Reading mutations in a minibinder against an SprT-like protein

The target is an SprT-like family protein from Eubacteriales, possibly a single domain of it: MKDLLKLVRECKEELDALGIEYRTVRNWTVNTRSQRRWGQCKVVSSDVFDINISVRLLADQVSDTAAKDTIIHELLHTVEGCLKHTGKWKALAEKVNRAYPQYHIKRATTEEEKGFEKTARTYHKNYKITCTKCGSSVYRQKASKVVLHPEQFRCRICGGKFVVEKQ

The starting design is a 66-residue minibinder: QQEEEEEEEEWGNFPFDDDNSITVRARRLSDGRVFMTMYSAYSEETSIMTLDELEDFLEELMDEEV

The site stretches from the target's H73 and H77, past a loop carrying Y123 and K125, to strands that present V138, R140, F153 and F162, with R156 nearby. All structures here are computed, and so is every verdict on whether binding rises, falls or holds. Each mutant is compared with the parent sequence, the best design up to that point. Mutated positions always belong to the binder.

Q: What follows from G to V at position 12 and M to A at position 62? G12 grazes the target's S137 and V138, while M62 nestles among I129, T130, S137, V138 and F162.

A: The mutant ranks far lower and has no reliable pose. Alanine may leave a hydrophobic pocket underfilled, or valine may crowd the strand.

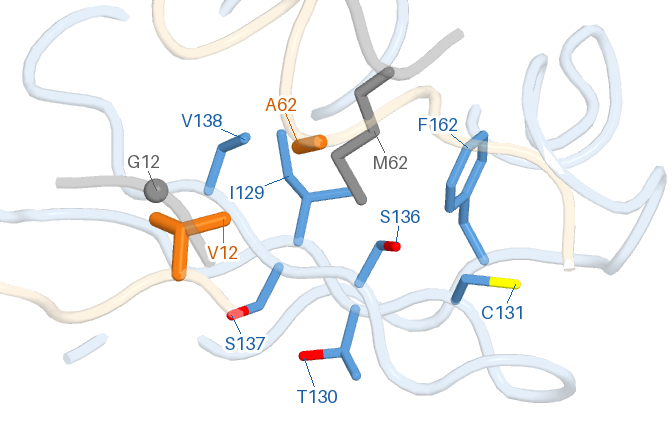
M to A at position 62 and G to V at position 12 near the target's I129, V138 and F162, with old side chains gray, new ones orange and target residues blue. The close-ups each come from a single predicted structure, whose polar contacts are dashed; only those that persist from model to model count as bonds in the text.

Q: How about E to D at positions 10 and 64? The backbone of E10 hydrogen-bonds to the target's K125. E64 pairs backbones with R154 and forms a salt bridge with R156.

A: Binding is predicted to be much worse, and the binder cannot be placed with confidence. Charge is preserved, so aspartate's poorer fit in strands is a possible cause.

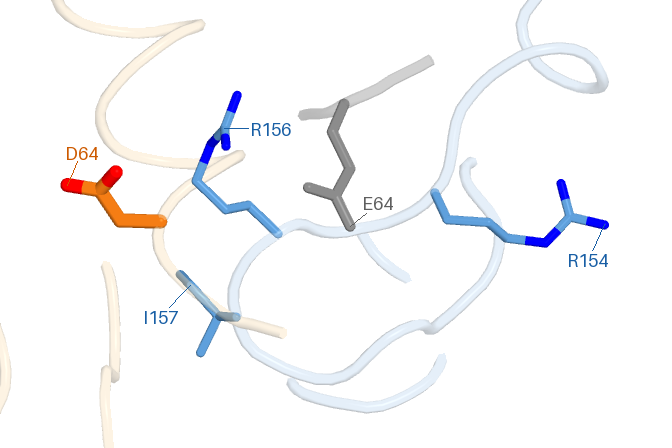
E to D at position 64, with the target's R154, R156 and I157.

Q: What happens with Q to S at position 2 and N to Y at position 13? Q2 lies against the target's W38 and hydrogen-bonds to T70 and H73. N13 pairs backbones with S137.

A: The modelled interface deteriorates sharply, leaving no trustworthy pose. Serine may be too short for glutamine's hydrogen bonds, but tyrosine could also be responsible.

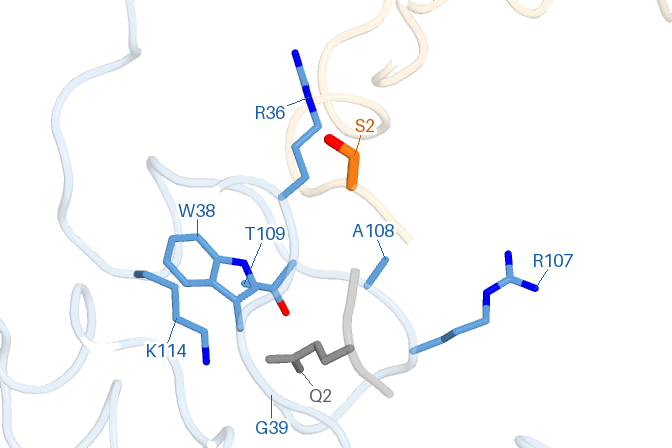
Q to S at position 2, with the target's W38, G39 and R107.

Q: Consider P to S at position 15 and E to W at position 59. P15 rests on the target's G135 and S136, while E59 forms a salt bridge with R140 and a hydrogen bond with S144. What results?

A: This mutant ranks lower, and its placement is uncertain. Tryptophan cannot form the salt bridge, a plausible cost.

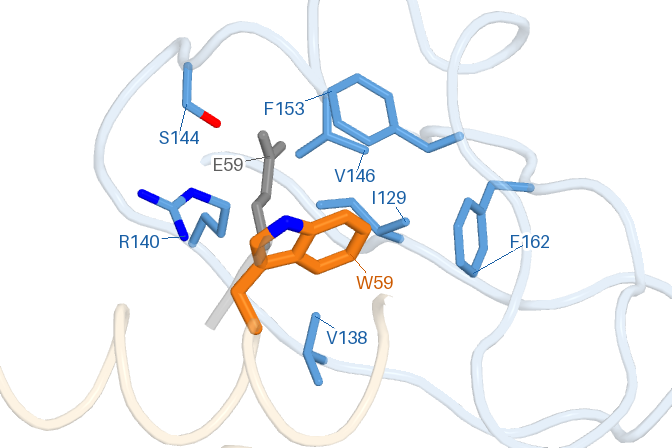
E to W at position 59, with the target's R140, S144 and V146.

Q: What of W to V at position 11 and E to Y at position 64? W11 lies against the target's K125, Y139 and R140, and E64 pairs its charge with R156.

A: The mutant is predicted to bind worse. The pose shifts and both backbone pairings survive, but V11 now packs only against the target's Y123, while Y64 lies along R154, C155 and R156 with no salt bridge. Losing the broad tryptophan ring probably contributes.

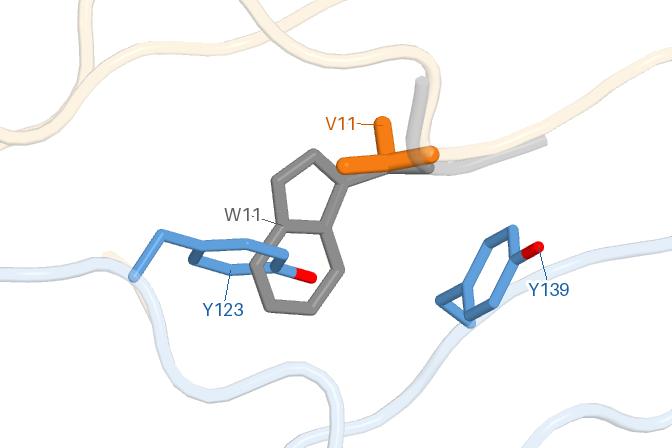
W to V at position 11, with the target's Y123 and Y139.

Q: What comes of E to I at position 9 and G to L at position 12? E9 forms a salt bridge with the target's K125, and G12 sits close to S137 and V138.

A: The ranking falls a long way, and no dependable pose emerges. Both replacements of G12 accompany steep drops, suggesting little room there, though the lost salt bridge may matter too.

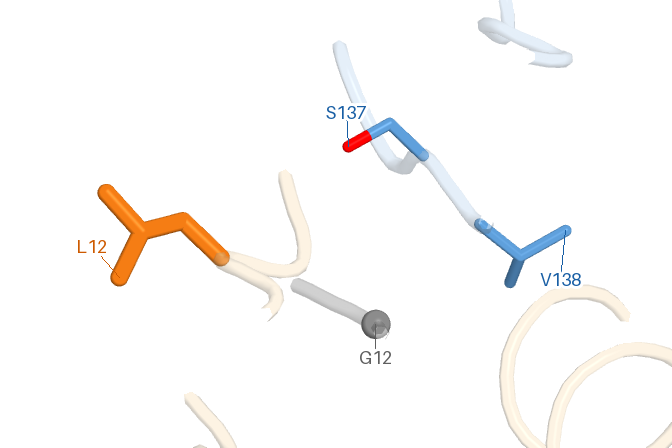
G to L at position 12, with the target's S137 and V138.

Q: How does N to Y at position 13 fare with L to K at position 61? N13 bonds to the target's S137 through its backbone, and L61 only brushes R156 and I157.

A: Predicted binding is far worse, with the pose unresolved. Lysine near the target's R156 could be repelled, but tyrosine at 13 remains a suspect.

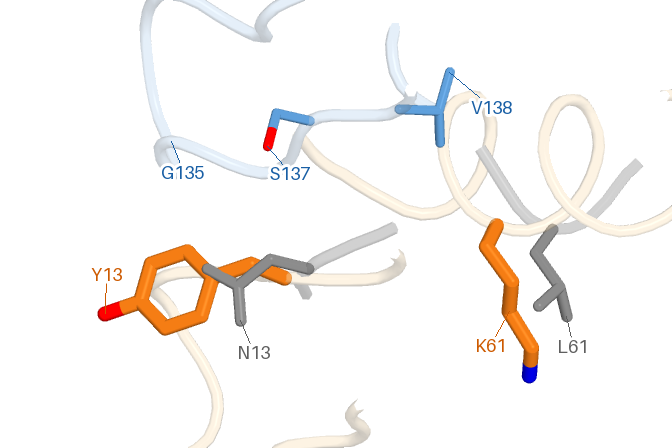
N to Y at position 13 and L to K at position 61, with the target's G135, S137 and V138.

Q: What about E to K at position 5 and L to A at position 51? E5 touches the target's A108 and pairs backbones with T109. L51 leans on Y123 and Q141.

A: The modelled interface deteriorates greatly, and no clear pose is found. Alanine presumably gives up packing, while lysine brings positive charge to a site rich in basic residues.

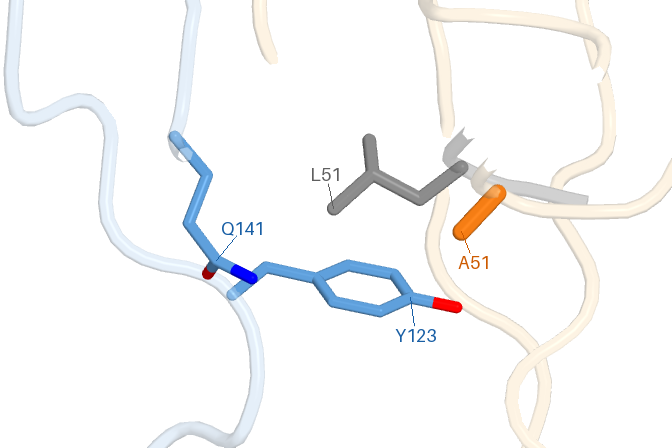
L to A at position 51, with the target's Y123 and Q141.

Q: Does anything change with E to V at position 3 and N to Q at position 13? The old residues pair backbones with the target's T109 and S137, respectively.

A: The mutant ranks much lower and lacks a credible pose. Either new residue could make the same backbone bonds, so the contacts do not explain this.

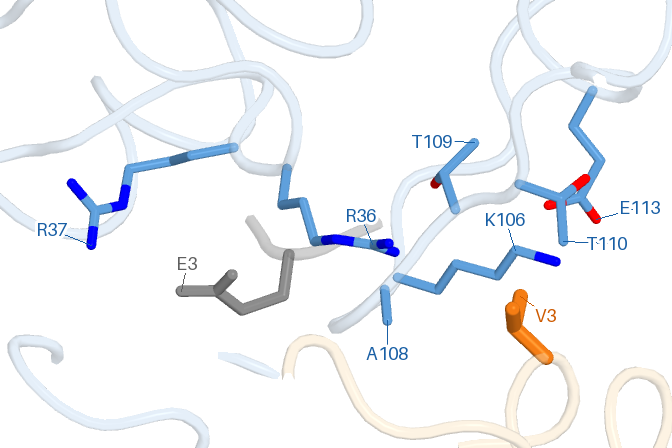
E to V at position 3, with the target's A108, T109 and T110.

Q: Suppose Q to S at position 2 comes with D to L at position 56. Q2 hydrogen-bonds to the target's T70 and H73, and D56 hardly reaches R140. What then?

A: It is predicted to bind far worse, without a settled pose. Serine at 2 accompanies another large drop, though removing an acid near the target's R140 may add to it.

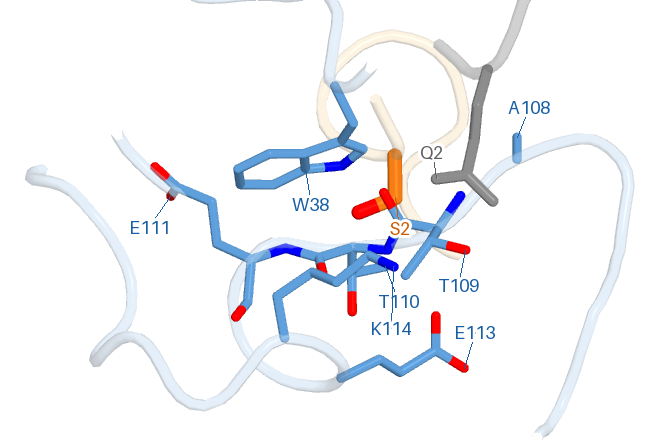
Q to S at position 2, with the target's W38, A108 and T109.

Q: What follows from M to L at position 62 and E to V at position 64? M62 sits among the target's I129, V138 and F162, and E64 has its salt bridge with R156.

A: The modelled interface improves, and this mutant becomes the parent sequence. L62 packs against the target's I129, S136, V138 and F162. V64 gives up the salt bridge but still touches R156 and pairs backbones with R154. Leucine plausibly fills the pocket as alanine could not, and valine suits a strand, but their effects are not separated.

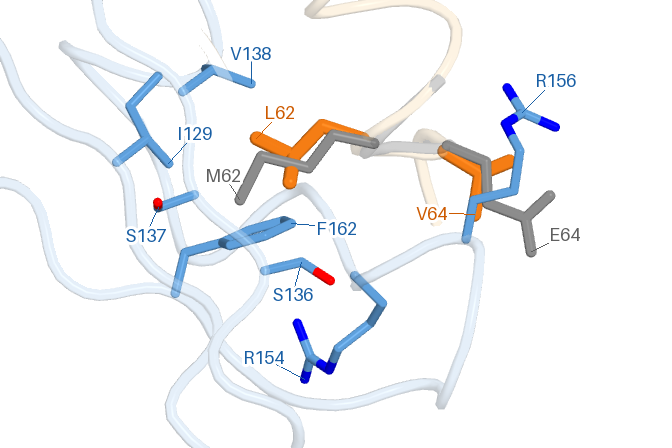
M to L at position 62 and E to V at position 64, with the target's I129, V138, R156 and F162.

Q: What happens with N to R at position 13 and E to H at position 44? N13 pairs backbones with the target's S137, while E44 makes no lasting contact.

A: The ranking is about level, so the parent sequence stays. R13 keeps the pairing, which argues against size alone explaining the earlier results there. In a shifted pose, H44 meets the target's H77 and H85 and pairs backbones with C41, while the binder's Q1 and Q2 lose hydrogen bonds. Gains and losses may cancel.

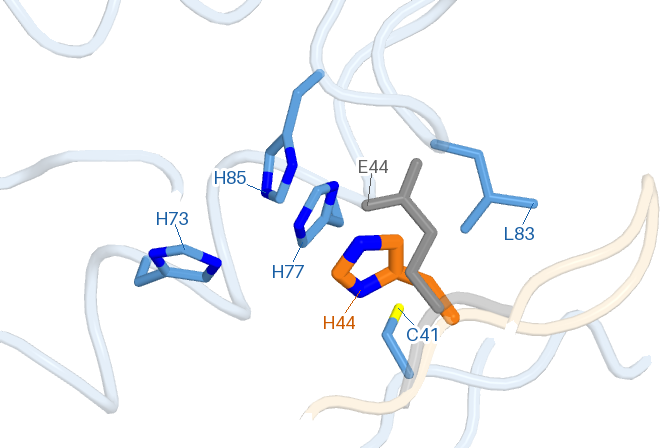
E to H at position 44, with the target's C41, H77 and H85.

Q: And E to H at position 44 with E to S at position 60? E44 has no stable partner, and E60 hydrogen-bonds to the target's R156 through its backbone.

A: Predicted binding is essentially unchanged, and neither mutation is kept. The pose shifts with a similar trade, H44 also touching the target's L83. S60 retains the backbone bond, suggesting that the side chain matters little.

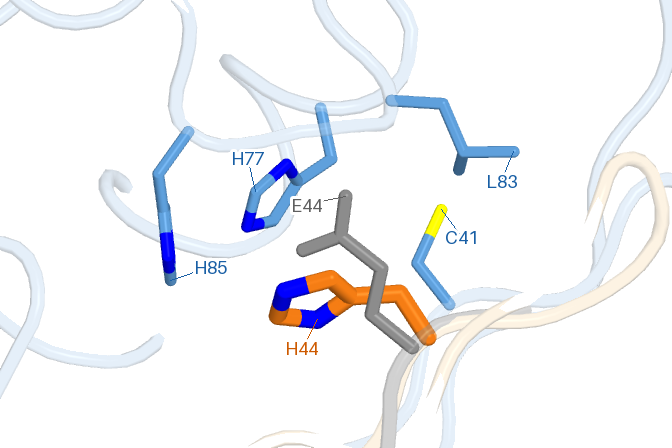
E to H at position 44, with the target's C41, H77, L83 and H85.

Q: How about P to N at position 15 and R to L at position 28? P15 rests on the target's G135 and S136. R28 touches Y123 and hydrogen-bonds to the backbone of R121.

A: This mutant is predicted to bind better and takes over as the parent sequence. N15 hydrogen-bonds to the backbone of the target's C134, and its own backbone bonds to S136. L28 loses the hydrogen bond but stays on Y123. Asparagine's added bonds may help, as may removing a positive charge near the target's R121.

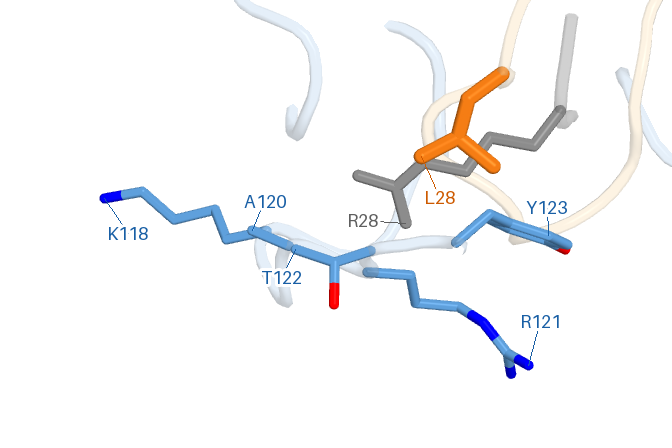
R to L at position 28, with the target's R121, T122 and Y123.

Q: What of R to Y at position 33 and D to E at position 63? R33 skims the target's Y123, and D63 lies against V146, F153 and F162.

A: The modelled interface holds about steady, and the parent sequence is retained. The pose shifts, Y33 finds no regular partner, and E63 keeps the same neighbours. Swapping acids still leaves a charge against hydrophobic residues, which may be why little changes.

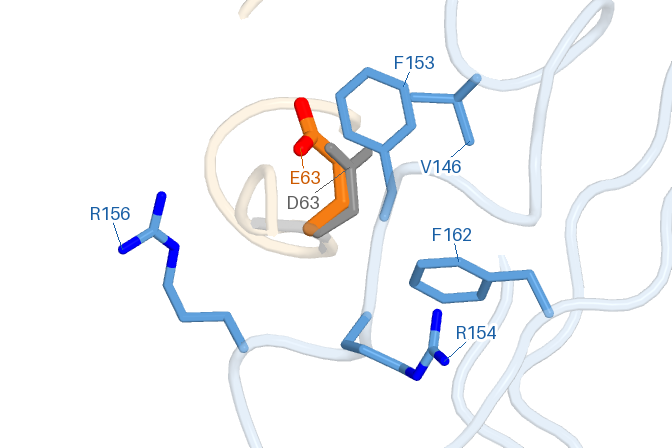
D to E at position 63, with the target's V146, F153 and F162.

Q: What results from Y to R at position 42 and D to A at position 63? Y42 makes no consistent contact, while D63 faces the target's V146, F153 and F162.

A: The mutant ranks higher, and both mutations enter the parent sequence. R42 also lacks a steady contact, while A63 keeps the hydrophobic neighbours without the cost of burying a charge. That is the likelier explanation, though it is not isolated. The binder's D56 also gains a salt bridge with the target's R140.

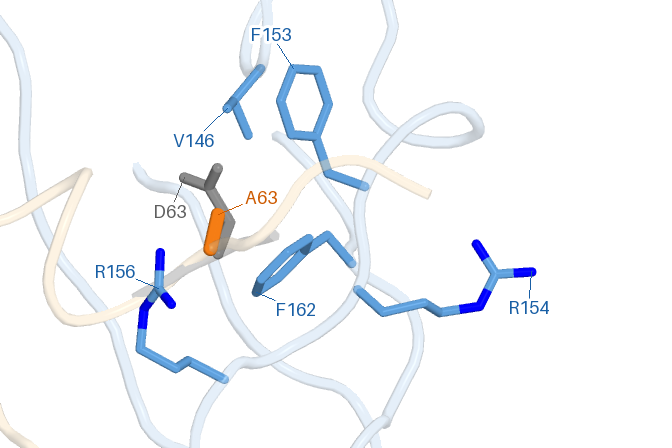
D to A at position 63, with the target's V146, F153 and F162.

Q: What comes of E to Q at position 5 and D to W at position 52? E5 now touches the target's T110, and D52 forms a salt bridge with K142.

A: It ranks about the same, so neither mutation is adopted. Neither new residue holds a contact, while the binder's L28 picks up the target's T119. The lost contacts appear dispensable here.

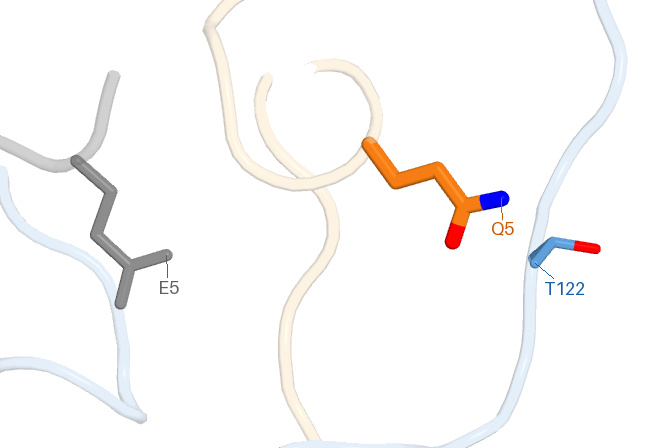
E to Q at position 5, with the target's T122.

The best design carries N15, L28, R42, L62, A63 and V64. It ranks far higher than the start and has a confidently predicted interface.

Its sequence is: QQEEEEEEEEWGNFNFDDDNSITVRARLLSDGRVFMTMYSARSEETSIMTLDELEDFLEELLAVEV

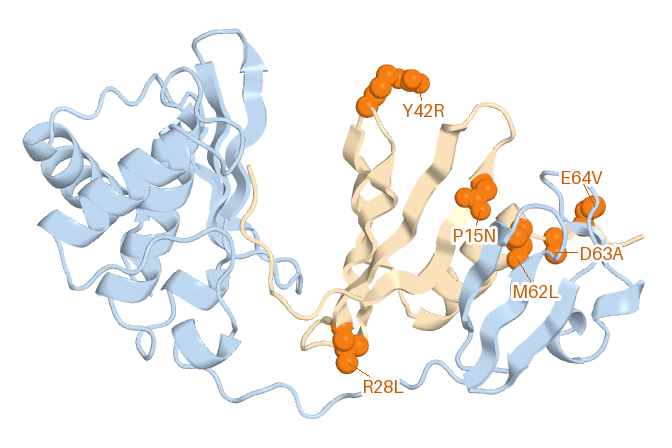
The whole final complex, with the target pale blue, the binder pale orange and side chains that differ from the start as orange spheres.

The predictions favor a binder that pairs backbones with the target's strands, using positions 11 and 13 against Y139 and S137, and position 64 against R154. They favor leucine at binder position 62 for the target's I129, V138 and F162, a small nonpolar residue at 63 for V146 and F153, and valine at 64. Elsewhere on the binder, they favor asparagine at 15 for hydrogen bonding, and W11, L28 and L51 packed around the target's Y123. The binder's acidic E9, E55, D56 and E59 complement the target's K125 and R140.

The predictions argue against bulk at binder position 12, shrinking 11, 51 or 62, and charge at 63. Serine at 2 and tyrosine at 13 also fare poorly, although the final model no longer shows steady contacts from the binder's first few residues. Since the mutations come in pairs, each single-position preference remains an inference.